The target was a coat protein from the Fiersviridae, RNA bacteriophages whose coat proteins assemble into the shell around the genome. The sequence used may be one domain of it.

Target sequence: MATVTSLVVNDGQATPVAHTFLPAKTTADYALFEDRVSGIYMGFNKWSVLVKRPDQRDADRNARGRNILITQTLEFPQLEIISGTTASGYVAAPSVAFRPQVEVRWKLPEQCTQQNRADLHALLTGHLTHASNKAVIVSLDMFY

The site combined strand residues, Val8 and Ala18 through Thr26, with loop residues around Val4 to Ser6, Gln13 to Val17 and Arg36 to Phe44. Much of it was small or greasy, with backbone open to hydrogen bonding and a positive charge at Arg36. The binder was a 72-residue minibinder of three helices.

Starting binder: SDNYTMDELLQMMDAMMEMRAKVLANGNDPALVKQFNAMPKQFMAMYEDVLRKEGYEAIARAFDAADERRHQ

In the starting model, the binder's Asp64 and Asp67 formed salt bridges with target Arg36, Asn37 hydrogen-bonded to the backbone of Pro16 and Ala18, and Phe36, Phe43, Met44, Tyr47 and Tyr56 covered the greasy strands. Every structure and every outcome here was computed; nothing was made or measured, so real binding remains unknown.

The first variant was N28Y, in the loop between helices 1 and 2. Asn28 had hydrogen-bonded to target Gln13. Predicted affinity was essentially unchanged, and the starting design stayed the running best. Tyr28 lay against Gln13 and Val17 instead, so contact with an aromatic ring probably made up for the lost hydrogen bond.

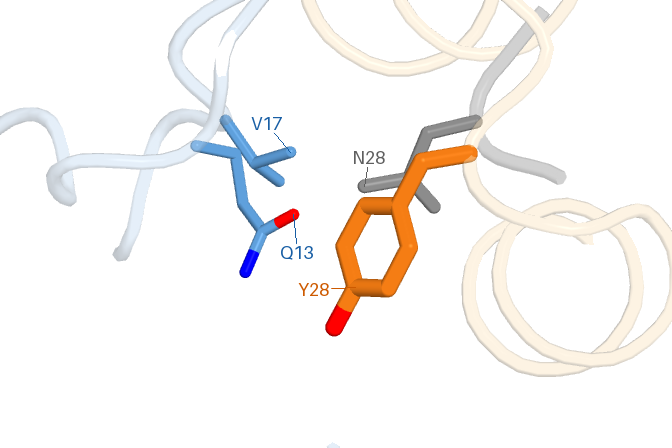
N28Y in close-up, with the old side chain gray, the new one orange and target residues Gln13 and Val17 blue. Only one of the repeated predictions is pictured each time, with dashes for its possible hydrogen bonds; the text goes by what most predictions agree on, which may be fewer bonds.

D64E came next, on helix 3, where Asp64 held a salt bridge with target Arg36. The substitution brought a predicted loss of affinity and was not kept. Glu64 had no lasting contact with the target, although Tyr56 gained a hydrogen bond to Thr26. The charge was the same, so the longer side chain was the likely problem.

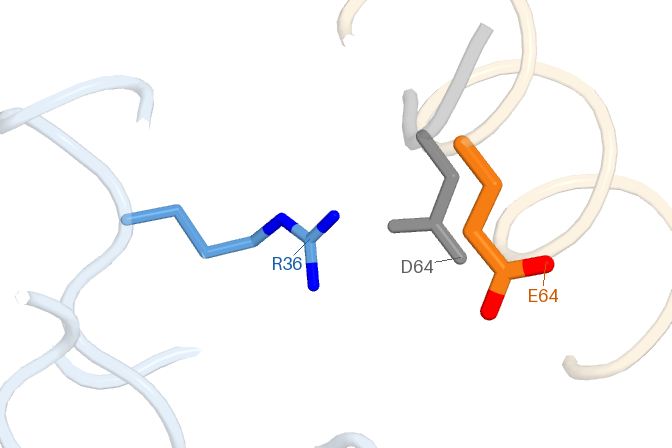
D64E in close-up, with target residue Arg36.

P40V changed helix 2 at a point where Pro40 made only slight contact with target Val8, Ala18 and Thr20. Predicted affinity increased, and P40V became the running best. Val40 sat firmly against Ala18, and Met44 picked up Thr20, while Met13 let go of Arg36. A small greasy side chain probably suited the small greasy Ala18.

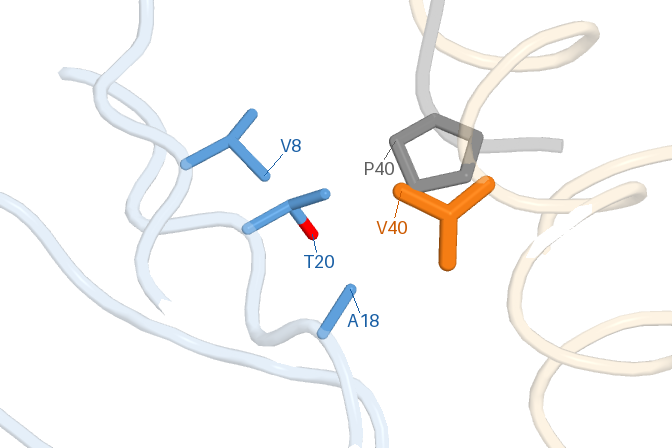
P40V in close-up, with target residues Val8, Ala18 and Thr20.

D64W returned to the Asp64 salt bridge with Arg36, this time in the P40V background. Predicted affinity decreased, and the running best stood. Trp64 rested on target Tyr41, but an uncharged ring could not replace the salt bridge, which likely accounts for the loss.

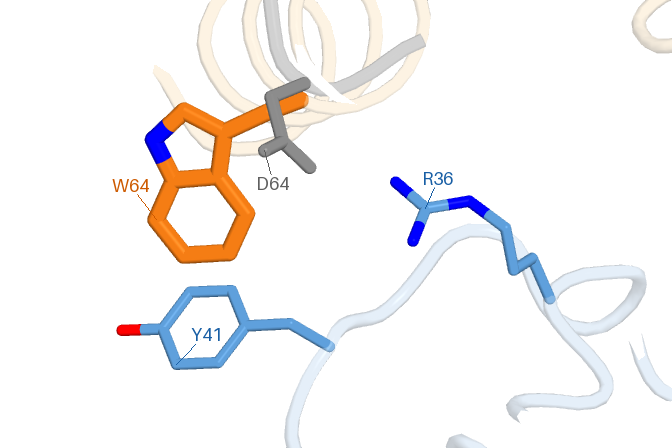
D64W in close-up, with target residues Arg36 and Tyr41.

N28Q/F43M/Y56E touched three places. Asn28 hydrogen-bonded to Gln13, and Phe43 covered Leu22. Tyr56, on helix 3, lay along Pro23, Ala24, Lys25 and Thr26 and hydrogen-bonded to Thr26, including its backbone. The variant suffered a large predicted loss and was dropped. The model gave no trustworthy placement for it, so the new contacts could not be read and no single substitution could be blamed.

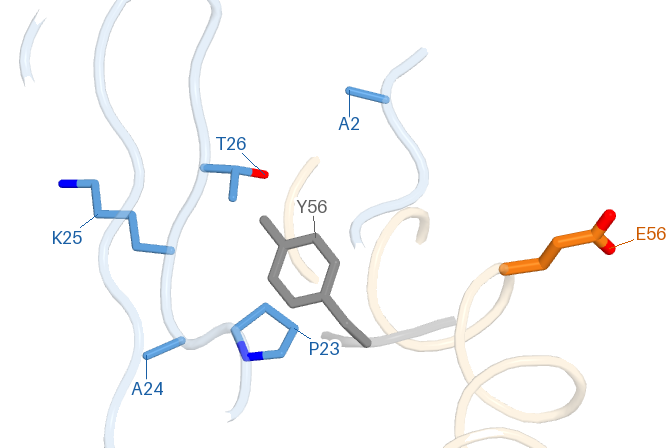
Y56E, with the variant laid onto the earlier design's pose, beside target residues Ala2, Pro23, Ala24, Lys25 and Thr26.

Y56S/D64N/D67Y replaced that same Tyr56 along with both acids that paired with Arg36. Predicted affinity held level, and the running best was retained. Ser56 kept only a trace of contact with Pro23, and Asn64 hydrogen-bonded to Arg36. Tyr67 covered Ile40, Tyr41 and Phe44 and hydrogen-bonded to the backbone of Tyr41. These new contacts may have offset the losses, though the three effects were not separated.

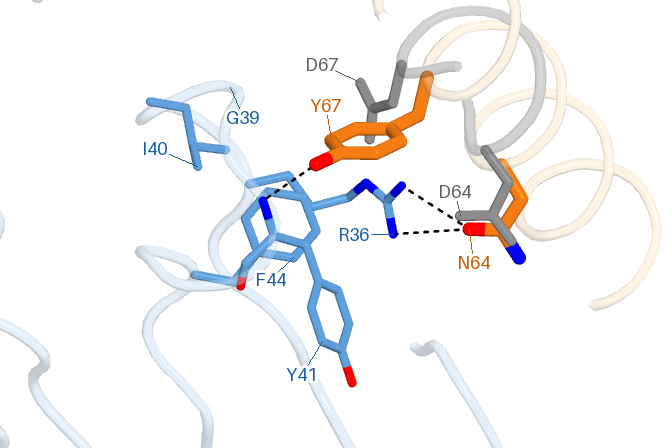
D67Y and D64N in close-up, with target residues Arg36, Gly39, Ile40, Tyr41 and Phe44.

Y56L tested position 56 alone, removing the tyrosine that spanned Pro23 to Thr26. There was a plain predicted loss, and the substitution was not adopted. Leu56 touched only Pro23. It was still greasy, but it had neither the ring nor the hydroxyl, and so could not hydrogen-bond to Thr26; that probably cost the affinity.

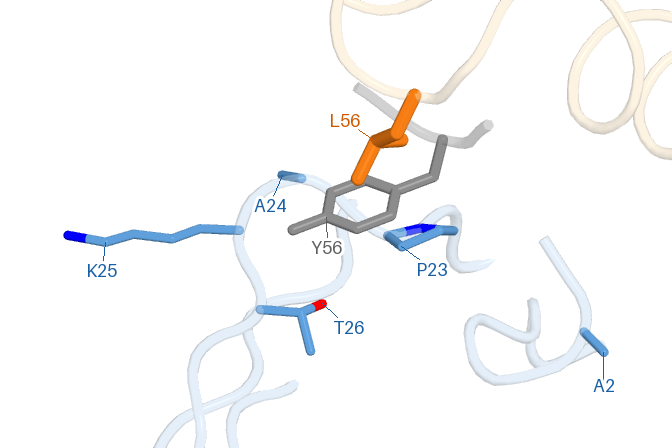
Y56L in close-up, with target residues Ala2, Pro23, Ala24, Lys25 and Thr26.

M16I/Y47F/L51A altered helices 1 and 2. Met16 had only light contact with Thr20 and Val37, Tyr47 covered Ser6, Leu22 and Pro23, and Leu51 touched Thr3. Predicted affinity fell sharply, leaving the running best in place. Phe47 kept all its partners and added Thr5, while Ala51 lost the target altogether. With Met13 also regaining Arg36, the contacts did not explain so large a drop.

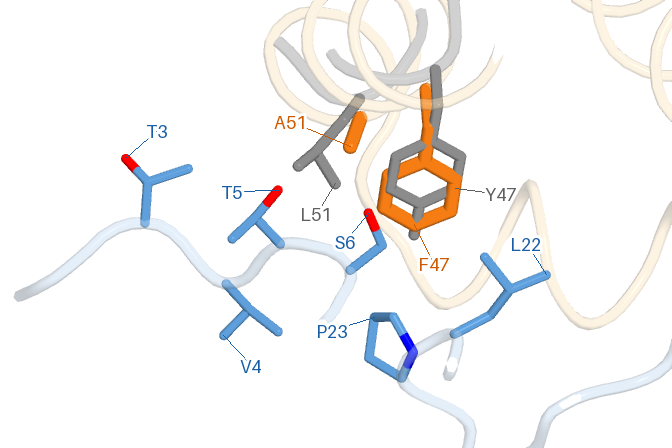
Y47F and L51A in close-up, with target residues Thr3, Val4, Thr5, Ser6, Leu22 and Pro23.

P30E/D64P/D67E changed Pro30, which brushed Thr15, and both acids bound to Arg36. The result was a large predicted decrease, and none of the three was kept. Glu30 still brushed Thr15, Pro64 made only faint contact with Arg36, and Glu67 had no stable partner. Losing both salt bridges probably hurt, and proline may also have strained helix 3.

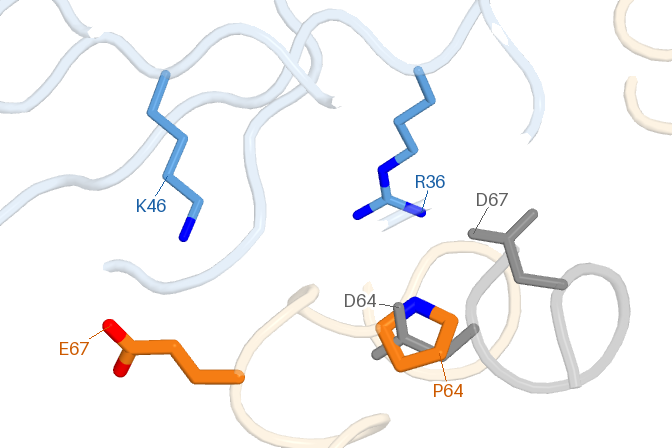
D67E and D64P, with the old binder laid onto the new pose, beside target residues Arg36 and Lys46.

V40N/Y56P/D67S replaced Val40 on Ala18, Tyr56 on Pro23 to Thr26, and Asp67 in its salt bridge with Arg36. Predicted affinity dropped a long way, and the running best did not change. Asn40 stayed on Ala18 and gained a hydrogen bond to Thr20, but Pro56 lost its contacts and Ser67 only grazed Arg36 and Phe44. The lost ring and lost charge were the likelier causes, though they were not separated.

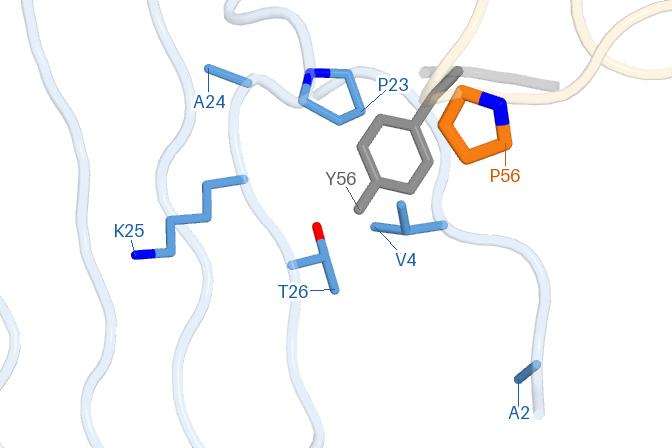
Y56P in close-up, with target residues Ala2, Val4, Pro23, Ala24, Lys25 and Thr26.

N37L was a single substitution on helix 2, where the side chain of Asn37 hydrogen-bonded to the backbone of target Pro16 and Ala18. It produced a large predicted loss and was rejected. No reliable pose emerged, so Leu37's contacts were unknown. Leucine's side chain cannot hydrogen-bond, which offers a likely reason.

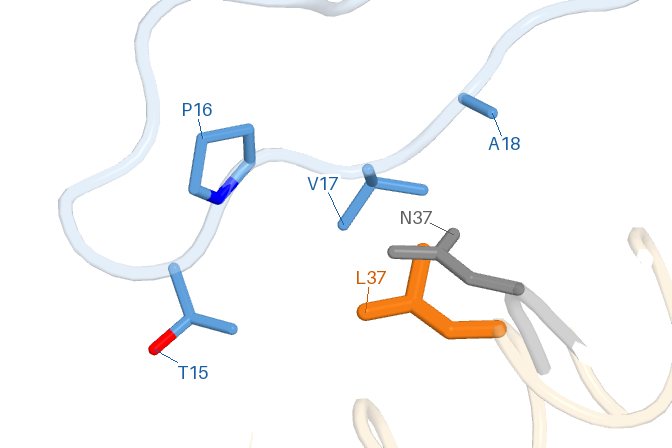
N37L in close-up, with target residues Thr15, Pro16, Val17 and Ala18.

R20D/F36H/L51Y replaced Arg20 and Phe36, which both lay against Val17 and Val37, and Leu51 on Thr3. Predicted affinity was far lower, and the running best carried on. Yet Asp20 still touched Val37, His36 kept Val17 and hydrogen-bonded to the backbone of Ala18, and Tyr51 reached Thr3 and Val4, with a hydrogen bond to the backbone of Val4. The contacts did not account for the result.

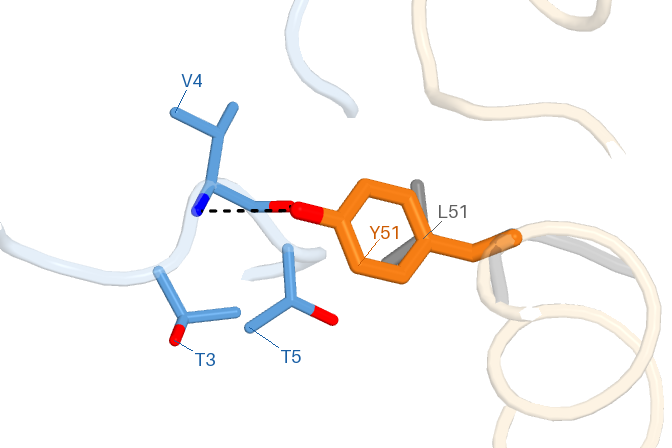
L51Y in close-up, with target residues Thr3, Val4 and Thr5.

M16E/F36N/V40I changed lightly placed Met16, Phe36 on Val17 and Val37, and Val40 on Ala18. This, too, was a large predicted loss, and nothing was carried forward. Ile40 held Ala18 and Glu16 still brushed Val37, but Asn36 only skimmed Val17 and Ala18. Trading a greasy ring for a small polar group was a plausible cause, though not an isolated one.

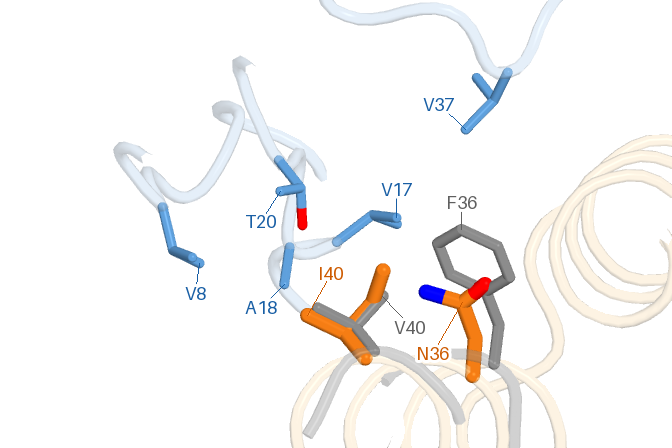
V40I and F36N in close-up, with target residues Val8, Val17, Ala18, Thr20 and Val37.

M17G/Y47H/Y56I removed Met17 from Val37 and Gly39, Tyr47 from Ser6, Leu22 and Pro23, and Tyr56 from its stretch along Pro23 to Thr26. Predicted affinity decreased greatly, and the running best was unchanged. Gly17 scarcely met Val37, His47 kept only Pro23, and Ile56 touched Val4 and Pro23. The combined loss of greasy and aromatic surface probably mattered.

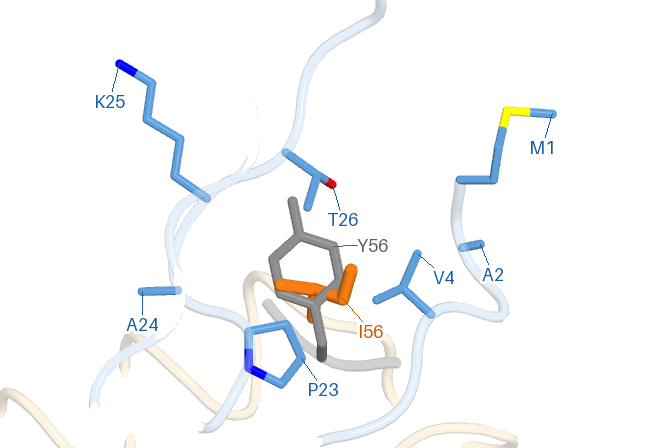
Y56I in close-up, with target residues Met1, Ala2, Val4, Pro23, Ala24, Lys25 and Thr26.

L10V/L24Q/N28Y paired two helix 1 residues that had no lasting target contact, Leu10 and Leu24, with Asn28, the partner of Gln13. Predicted affinity increased, and all three substitutions joined P40V in the running best. Tyr28 again covered Gln13 and Val17, while Val10 and Gln24 stayed clear of the target. Since N28Y alone had been neutral in the starting design, the source of the gain remained open.

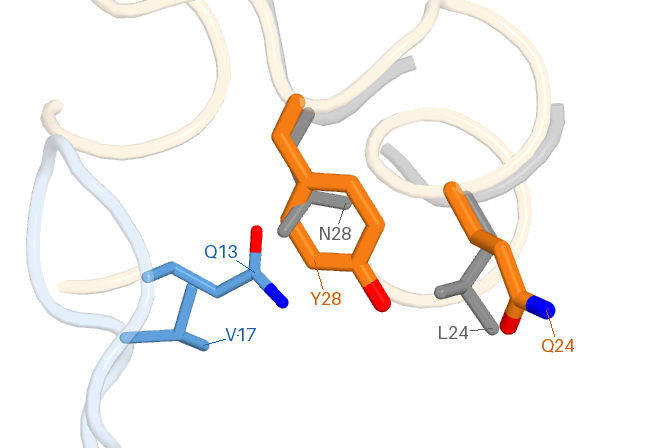
N28Y and L24Q in close-up, with target residues Gln13 and Val17.

F36L/Y47H/R70M altered Phe36 on Val17, Tyr47 on Ser6, Leu22 and Pro23, and Arg70, which lightly met Gly39. A large predicted loss followed, and the variant was set aside. Leu36 merely skimmed Val17, His47 hydrogen-bonded to Ser6 and kept Leu22 but lost Pro23, and Met70 had no stable contact. Reduced aromatic contact was a reasonable suspect.

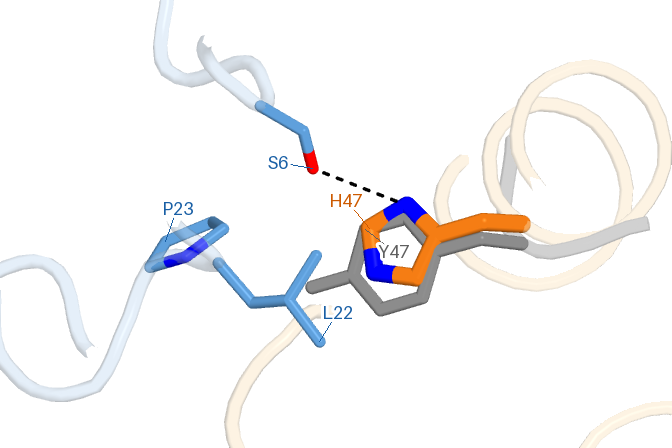
Y47H in close-up, with target residues Ser6, Leu22 and Pro23.

The overall best was therefore the starting design with L10V/L24Q/N28Y/P40V, whose predicted affinity was far above the start.

Final binder: SDNYTMDELVQMMDAMMEMRAKVQANGYDPALVKQFNAMVKQFMAMYEDVLRKEGYEAIARAFDAADERRHQ

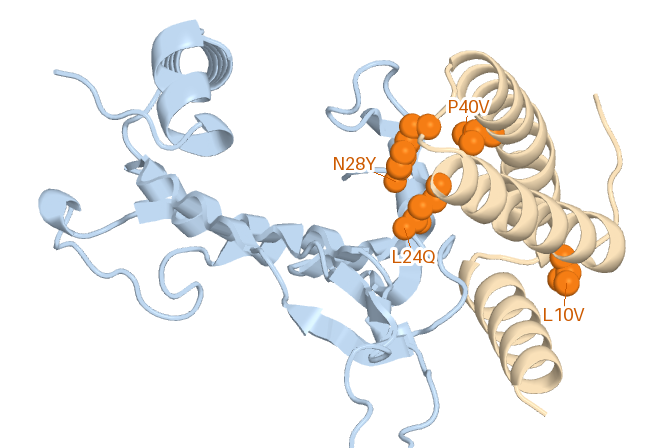
The whole final complex, with the target pale blue, the binder pale orange and the side chains that differ from the start shown as orange spheres.

For this target, the predictions favored a binder that answered Arg36 with acid. Asp64 was the clearest case: glutamate and tryptophan each lost affinity alone. Asp67 shared that role, but tyrosine there was tolerated in one combination. Asn37 deserved protection as a polar side chain bonded to the backbone of Pro16 and Ala18; leucine there was costly by itself. Tyr56 was best left aromatic and able to hydrogen-bond near Thr26, since leucine alone was worse, although serine passed in a level combination. At 40, a small greasy valine on Ala18 beat proline.

The evidence was softer elsewhere. Replacements for Phe36 and Tyr47 appeared only in combinations that fell far, so keeping those rings was the cautious choice. Tyrosine at 28 was acceptable and possibly helpful. The predictions warned most against removing the Arg36 salt bridges, putting a purely greasy side chain at 37, or shrinking Tyr56. They also showed that added contacts did not guarantee a predicted gain.